Nanobody variants against the Replication protein A 14 kDa subunit

Target, the Replication protein A 14 kDa subunit from Chalcidoidea: MRSSIEMYKRIGGQQLGQHVNSDIVLLGQIKKISSNGKAVELATVDNVPVNVNLPEPIDGNCEGYIEVYGTALSKSTVSCKRYVHFPPELSNNFESEKYNAFLSTLHVIGDKKWKISADDEPY

Starting nanobody binder, numbered sequentially along its chain: QLQLVESGGGLVQAGGSLRLSCTASGSTYNMGWFRQGPGKEREFVAVISWDGSWLYYVDSVKGRFTISRDNAKNTLYLQMNSLKSEDTAVYYCAATSGAHGFPSYWGKGTRVTVSS

This is the structural model for those sequences.
């Protein structure tokens, strides 16, 4: 079971600034790895560059996607508590458009902006 | 246009179980369950991504409800265990059918009544 929406909220990079000091889940493609392997620059699925401070070094040749569970430190930086790595052979057919649509669904659910649907009578 | 048809609702005693189904008339992206109890606004219950990789629940149903989908049958499920009187509601299937993330399609609902 993944974390509850209230504890770890899955977001896109564009929402990171709204969740500073909150625990979040962020998915992105590895773009750069620091020389000591403890920081990663991601391009999020919605194309936002984000710097991630890792708890342990990652191999400097790592490629593919990383799913980061961590704390948002700023609009562009996350302190990672744990992560899941998806190498290219597991992620080369990743459907970014569908993922971003899923994030939009979660945003609506979390914001409780469903009142428009309540005007449609179900019978 | 996409049609969603729920089934599996009914009357059940507290502690019991029900399995809801929702069959879509075509391909969907994300799907979910919502419910509306007596005198309440429609509320989120569970959501599942297009391929089943990501799923989330409202806290009040965690550990009791399981959302799943069978894309070969265009069918969404909600297994509801350890039912409580506060689970009494009309349960609605919802879906998106494109890249845009707002659930735009809704079923007519299936009624679940949990008696004490």

All structures and binding effects here are computed, not measured.

Q: Step 1 puts p.Trp50Arg and p.Phe102Leu into the starting binder. How does it fare?

A: It comes out far behind in the prediction, with no reliable bound structure. Binder Trp50 normally hydrogen-bonds to target Glu95 and lies against the helical Lys98 and Tyr99, while binder Phe102 meets target Val108. Losing both rings and putting a positive charge near Lys98 may explain the result. The starting design remains the current lead.

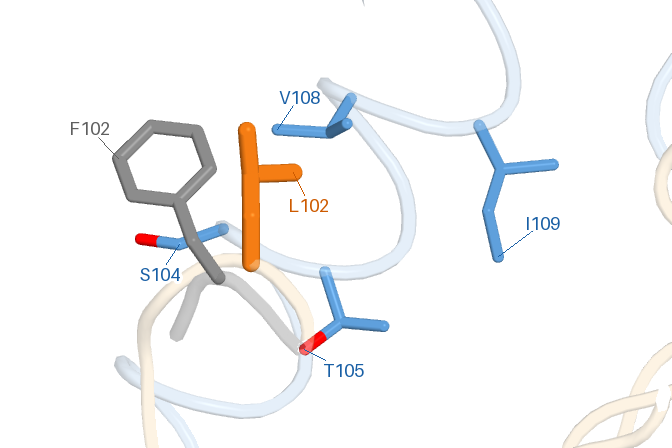
p.Phe102Leu on the earlier pose, with the old side chain gray, the new one orange, and target Ser104, Thr105, Val108 and Ile109 blue. Only one of the repeated predictions is pictured each time, with dashes for its possible hydrogen bonds; the text goes by what most predictions agree on, which may be fewer bonds.

Q: What do p.Tyr29Ile, p.Gly101Ala and p.Phe102Val do in step 2?

A: Together they outperform the current lead in silico, and the pose shifts. Binder Ala101 keeps the backbone hydrogen bond to target Thr105 and adds contact with Ser104. The smaller binder Val102 still reaches target Val108, while Ile29 only grazes target Lys98, which the tyrosine rested against. No single mutation can be credited, and all three carry forward.

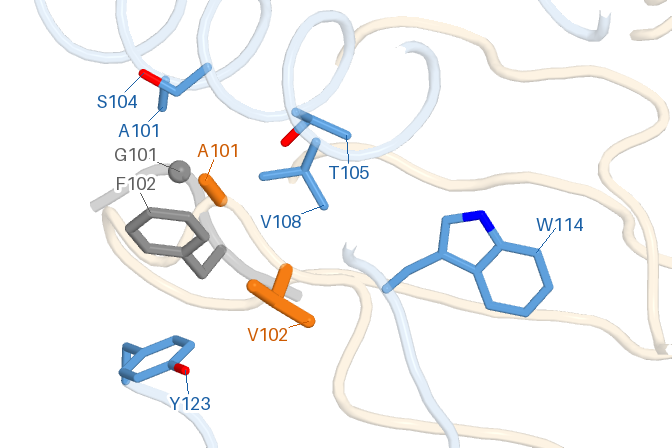
p.Phe102Val and p.Gly101Ala with target Ser104, Thr105, Val108 and Trp114.

Q: Step 3 tries p.His100Tyr and p.Ser104Leu. What follows?

A: The pair is expected to hurt badly and is dropped. In the current lead, binder His100 only brushes target Thr105, and binder Ser104 has no consistent partner. Such sparse contacts do not explain why the variant lacks a credible pose.

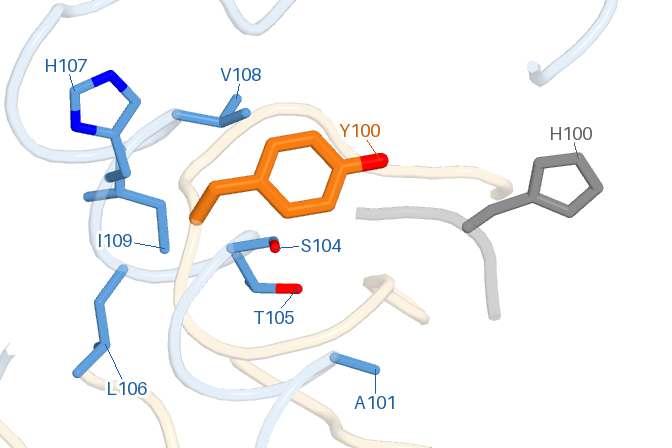
p.His100Tyr on the earlier pose, near target Ser104, Thr105 and Val108.

Q: How does step 4, p.Gly98Leu with p.Ala101Gly, compare?

A: It comes out ahead in the prediction and becomes the current lead. Binder Leu98 reaches target Glu97 and Lys98, where glycine had no lasting contact, plausibly using the hydrocarbon stems of these charged residues. The restored binder Gly101 gives up target Ser104 but keeps its bond to Thr105. Elsewhere, binder Trp50, Val102 and Pro103 gain contact with target Phe102, Lys115 and Thr105 respectively, while binder Trp54 loses target Phe94. Either mutation could contribute.

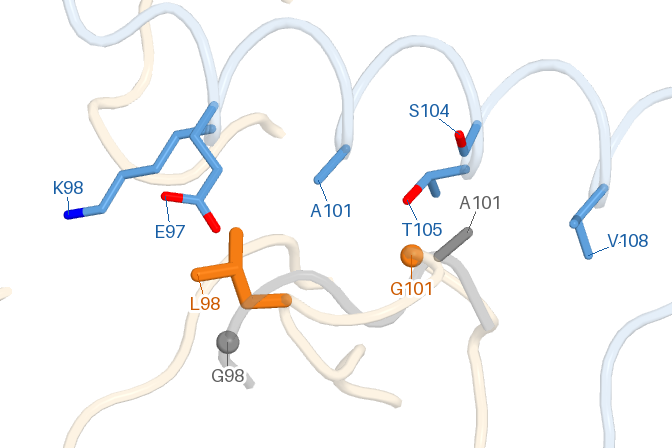
p.Ala101Gly and p.Gly98Leu with target Glu97, Lys98, Ser104 and Thr105.

Q: Step 5 combines p.Ser49Met, p.Trp50Tyr and p.Thr96Lys. What is the result?

A: The variant underperforms severely in silico and cannot be placed with confidence. Binder Ser49 and Trp50 both sit against target Phe102, and binder Thr96 skims target Thr105. Longer side chains at 49 and 96 may crowd the helix, and tyrosine may miss tryptophan's hydrogen bond to target Glu95. The current lead stays.

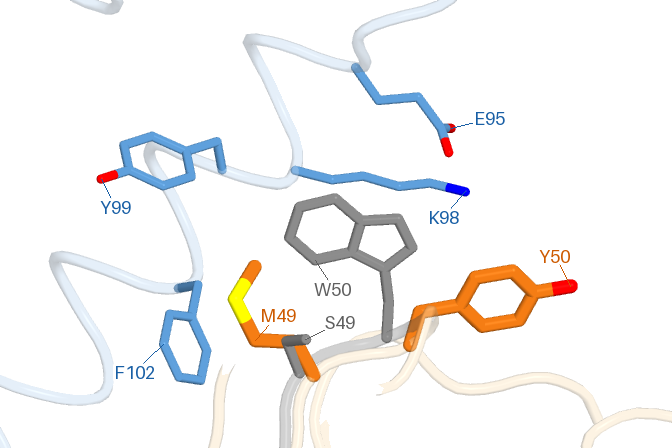
p.Trp50Tyr and p.Ser49Met on the earlier pose, with target Glu95, Lys98, Tyr99 and Phe102.

Q: What about p.Thr28Gly and p.Val102Leu in step 6?

A: They fall far behind in the prediction, yield no dependable pose and are discarded. Binder Thr28 has no regular target contact, whereas Val102 touches target Val108 and Lys115. Leucine, longer and differently branched, may fit that spot poorly, though it is not tested alone.

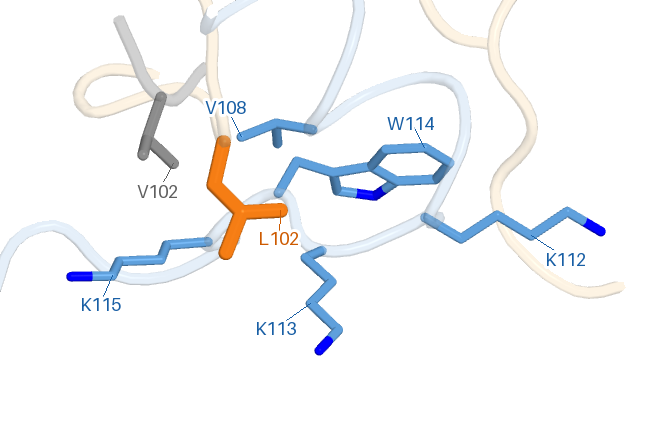
p.Val102Leu on the earlier pose, with target Val108, Trp114 and Lys115.

Q: Step 7 introduces p.Trp50Ala and p.Gly101Phe. How do they rank?

A: They are expected to hurt greatly, so neither is kept. No convincing complex emerges. Alanine removes the binder ring that covers target Lys98, Tyr99 and Phe102 and bonds to Glu95. Phenylalanine adds bulk where the binder backbone approaches target Thr105, possibly blocking that hydrogen bond.

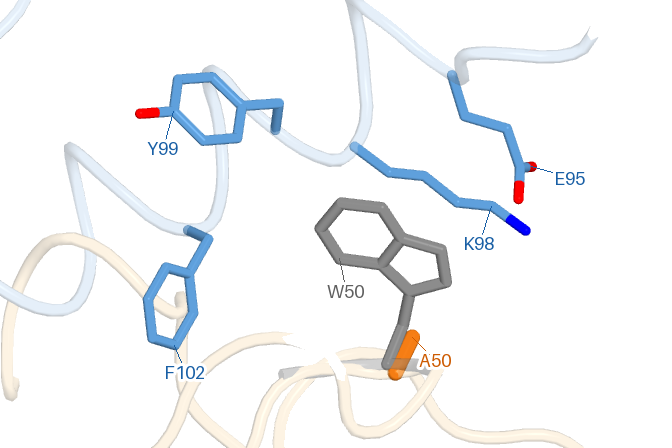
p.Trp50Ala on the earlier pose, with target Glu95, Lys98, Tyr99 and Phe102.

Q: What happens with p.Val47Asn, p.Gly101Asp and p.Tyr105His in step 8?

A: The prediction puts them well behind, without a settled pose, and the current lead stands. Binder Val47 contacts the hydrophobic target residues Phe102 and Ile109, probably poor company for polar asparagine. Aspartate may bury a charge beside target Thr105. Binder Tyr105 has only a glancing contact with target Glu121 to lose.

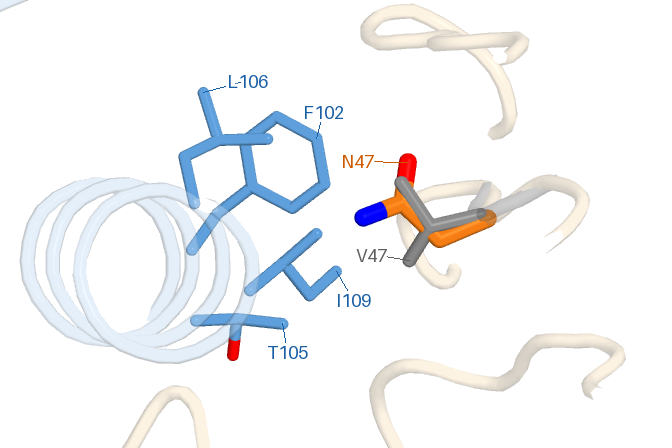
p.Val47Asn on the earlier pose, with target Phe102, Thr105, Leu106 and Ile109.

Q: Step 9 makes p.Asn30Tyr, p.Trp50Gln and p.Tyr56Glu. Where does it land?

A: It underperforms by a wide margin in silico and is set aside, its placement uncertain. All three original binder residues touch target Phe102, and each forms a hydrogen bond: Asn30 to target Thr105, Trp50 to Glu95 and Tyr56 to Arg10. Glutamate might pair with that arginine, but is unlikely to replace a ring against target Phe102 and Leu106.

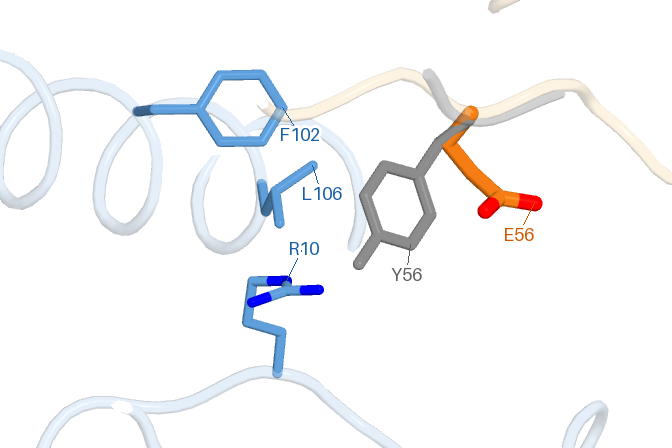
p.Tyr56Glu on the earlier pose, with target Arg10, Phe102 and Leu106.

Q: How do p.Trp50Arg, p.Trp54Asn and p.His100Phe perform in step 10?

A: This set is expected to hurt heavily, gives no trustworthy pose and is dropped. It removes both binder tryptophans that lean on target Tyr99 and Phe102, probably stripping away much nonpolar contact. Phenylalanine also lacks the polar ring atoms of binder His100, which hydrogen-bonds to target Glu121 in the current lead.

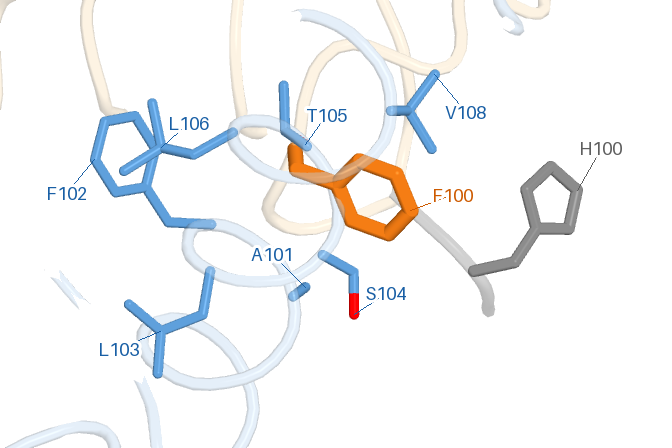
p.His100Phe on the earlier pose, near target Ala101, Ser104 and Thr105.

Q: Step 11 pairs p.Asn30Met with p.Val47Ile. What is the effect?

A: The pair comes out far behind in the prediction, with no assured pose, and is not retained. Methionine cannot readily replace the hydrogen bond from binder Asn30 to target Thr105. Both positions touch target Phe102, so enlarging them together may overfill a close fit.

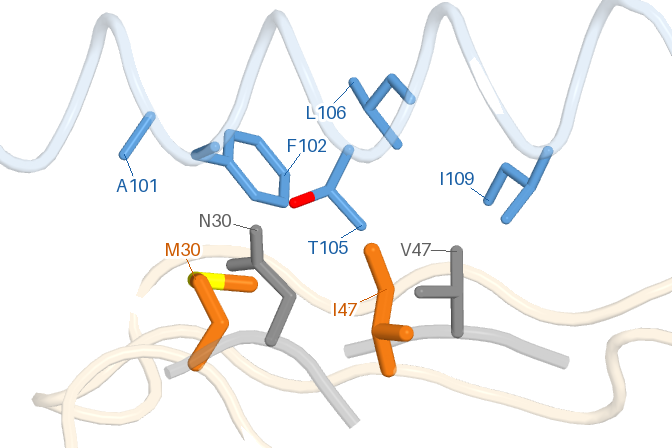
p.Val47Ile and p.Asn30Met with target Phe102, Thr105, Leu106 and Ile109.

Q: What comes of p.Trp54Asn and p.Leu98Gly in step 12?

A: In silico they underperform sharply, leaving the pose unresolved and the current lead unchanged. Binder Trp54 spans target Arg10, Tyr99 and Phe102, and binder Leu98 meets target Glu97 and Lys98. Earlier designs hold a pose with Gly98, which makes the missing tryptophan the likelier cause.

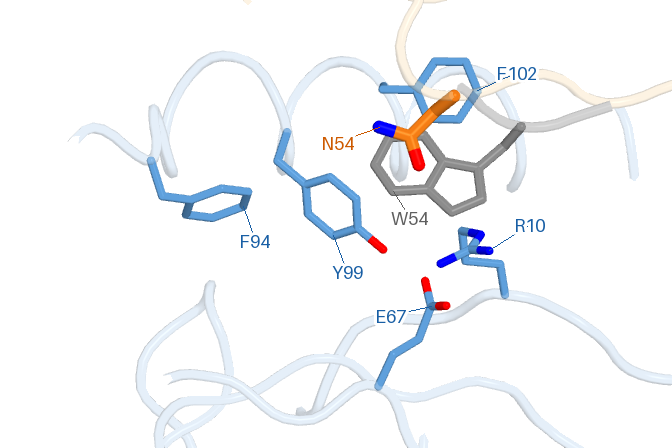
p.Trp54Asn with target Arg10, Glu67, Phe94, Tyr99 and Phe102.

Q: Step 13 brings p.Asn30Ser, p.Ile48Leu and p.Ser97Phe. How does it do?

A: These mutations are expected to hurt a great deal and are left out. No clear binding arrangement appears. Serine may be too short to reach target Thr105 and Phe102 as binder Asn30 does. Binder Ile48 and Ser97 only graze target Phe102 and Glu121 respectively, so contacts say little about their part.

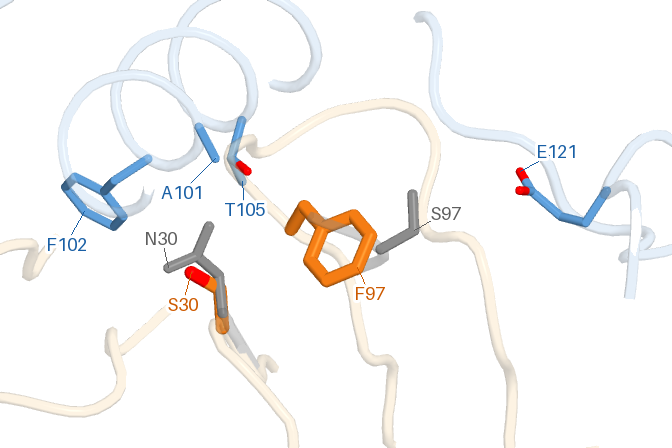
p.Ser97Phe and p.Asn30Ser on the earlier pose, with target Phe102, Thr105 and Glu121.

Q: How do p.Tyr56Phe and p.Leu98Ile compare in step 14?

A: They come out behind in the prediction, though a pose survives, and are not adopted. Lacking the hydroxyl, binder Phe56 keeps target Leu106 but loses the Arg10 hydrogen bond and the contact with target Phe102. Binder Ile98 no longer holds target Glu97 or Lys98, suggesting that branching matters there. Binder Trp50 also leaves target Phe102, while Trp54 regains target Phe94.

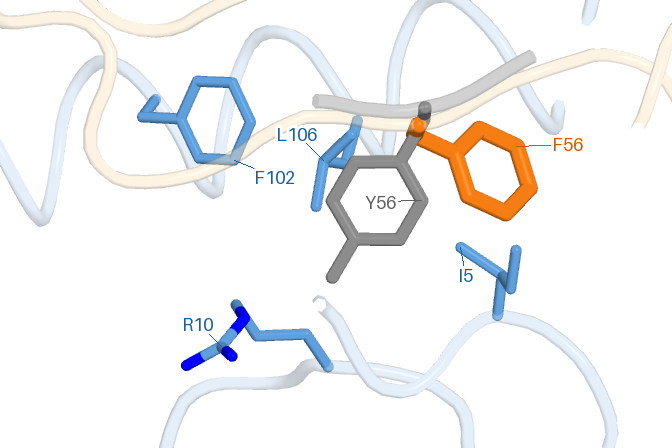
p.Tyr56Phe with target Ile5, Arg10, Phe102 and Leu106.

Q: Step 15 joins p.Trp50Ser, p.Trp54Asn and p.Gly101Phe. What results?

A: The variant underperforms drastically in silico, with no reliable placement, so the current lead holds. Small polar side chains probably cannot cover target Tyr99 and Phe102 as the tryptophans do, and binder Phe101 may obstruct the backbone's approach to target Thr105.

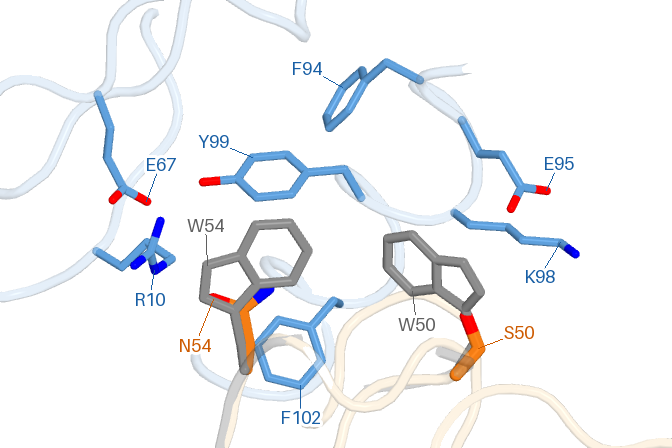
p.Trp54Asn and p.Trp50Ser on the earlier pose, with target Arg10, Glu95, Tyr99 and Phe102.

Q: What do p.Thr28Gly and p.Ile29Tyr do in step 16?

A: They are expected to help, and both are kept. Their own contacts explain little: binder Gly28 now brushes target Lys98, while Tyr29 loses isoleucine's light touch there. The pose shifts, perhaps because glycine frees the loop. Binder Asn30 moves its hydrogen bond from target Thr105 to the Lys98 backbone, binder Glu41 gains a salt bridge with target Lys115, and binder Trp54 picks up target Phe94. Binder Trp50 and Val102 release target Phe102 and Lys115 respectively. Tolerance of Gly28 here points to Leu102 as the trouble in step 6.

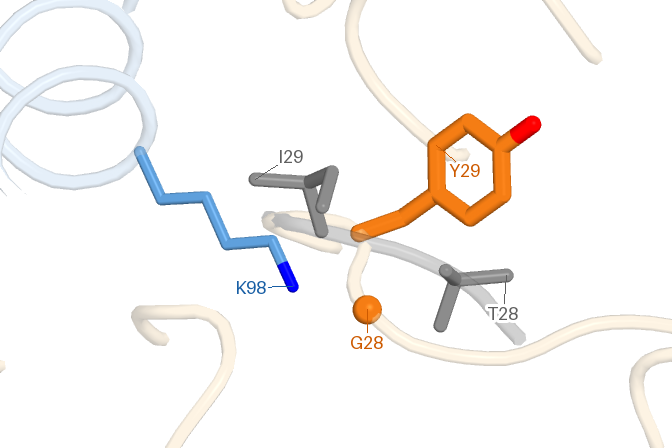
p.Thr28Gly and p.Ile29Tyr near target Lys98, with the old binder laid onto the new pose.

The step 16 design is the best overall and comes out far ahead of the start in the prediction, differing by p.Thr28Gly, p.Gly98Leu and p.Phe102Val: QLQLVESGGGLVQAGGSLRLSCTASGSGYNMGWFRQGPGKEREFVAVISWDGSWLYYVDSVKGRFTISRDNAKNTLYLQMNSLKSEDTAVYYCAATSLAHGVPSYWGKGTRVTVSS

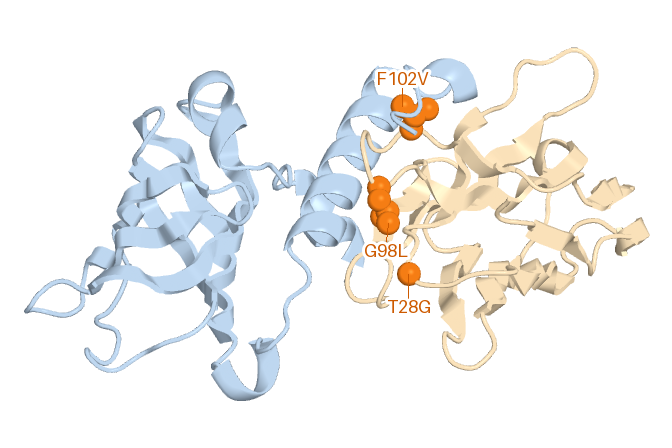
The final complex, target pale blue and binder pale orange, with side chains that differ from the start as orange spheres.

The predictions favor a largely hydrophobic binder face along the target helix from Lys98 to Ile109. Large aromatics suit binder positions 50 and 54, where tryptophans cover target Tyr99 and hydrogen-bond to Glu95 and Glu67. Compact Asn30, Val47 and Ser49 surround target Phe102, Tyr56 meets target Leu106, and a small residue at 101 lets the backbone bond to target Thr105. Binder Phe34, Val102, Pro103 and Trp106 gather around Trp114 in a target loop. Gly28 and Leu98 each arrive in a favored pair, though neither makes firm target contact in the final pose.

The predictions disfavor variants that replace Trp50 or Trp54, put polar or charged groups in place of nonpolar contacts, add bulk around target Phe102 or at binder position 101, or carry leucine at binder position 102. Because every step changes several residues, each single-position preference remains an inference.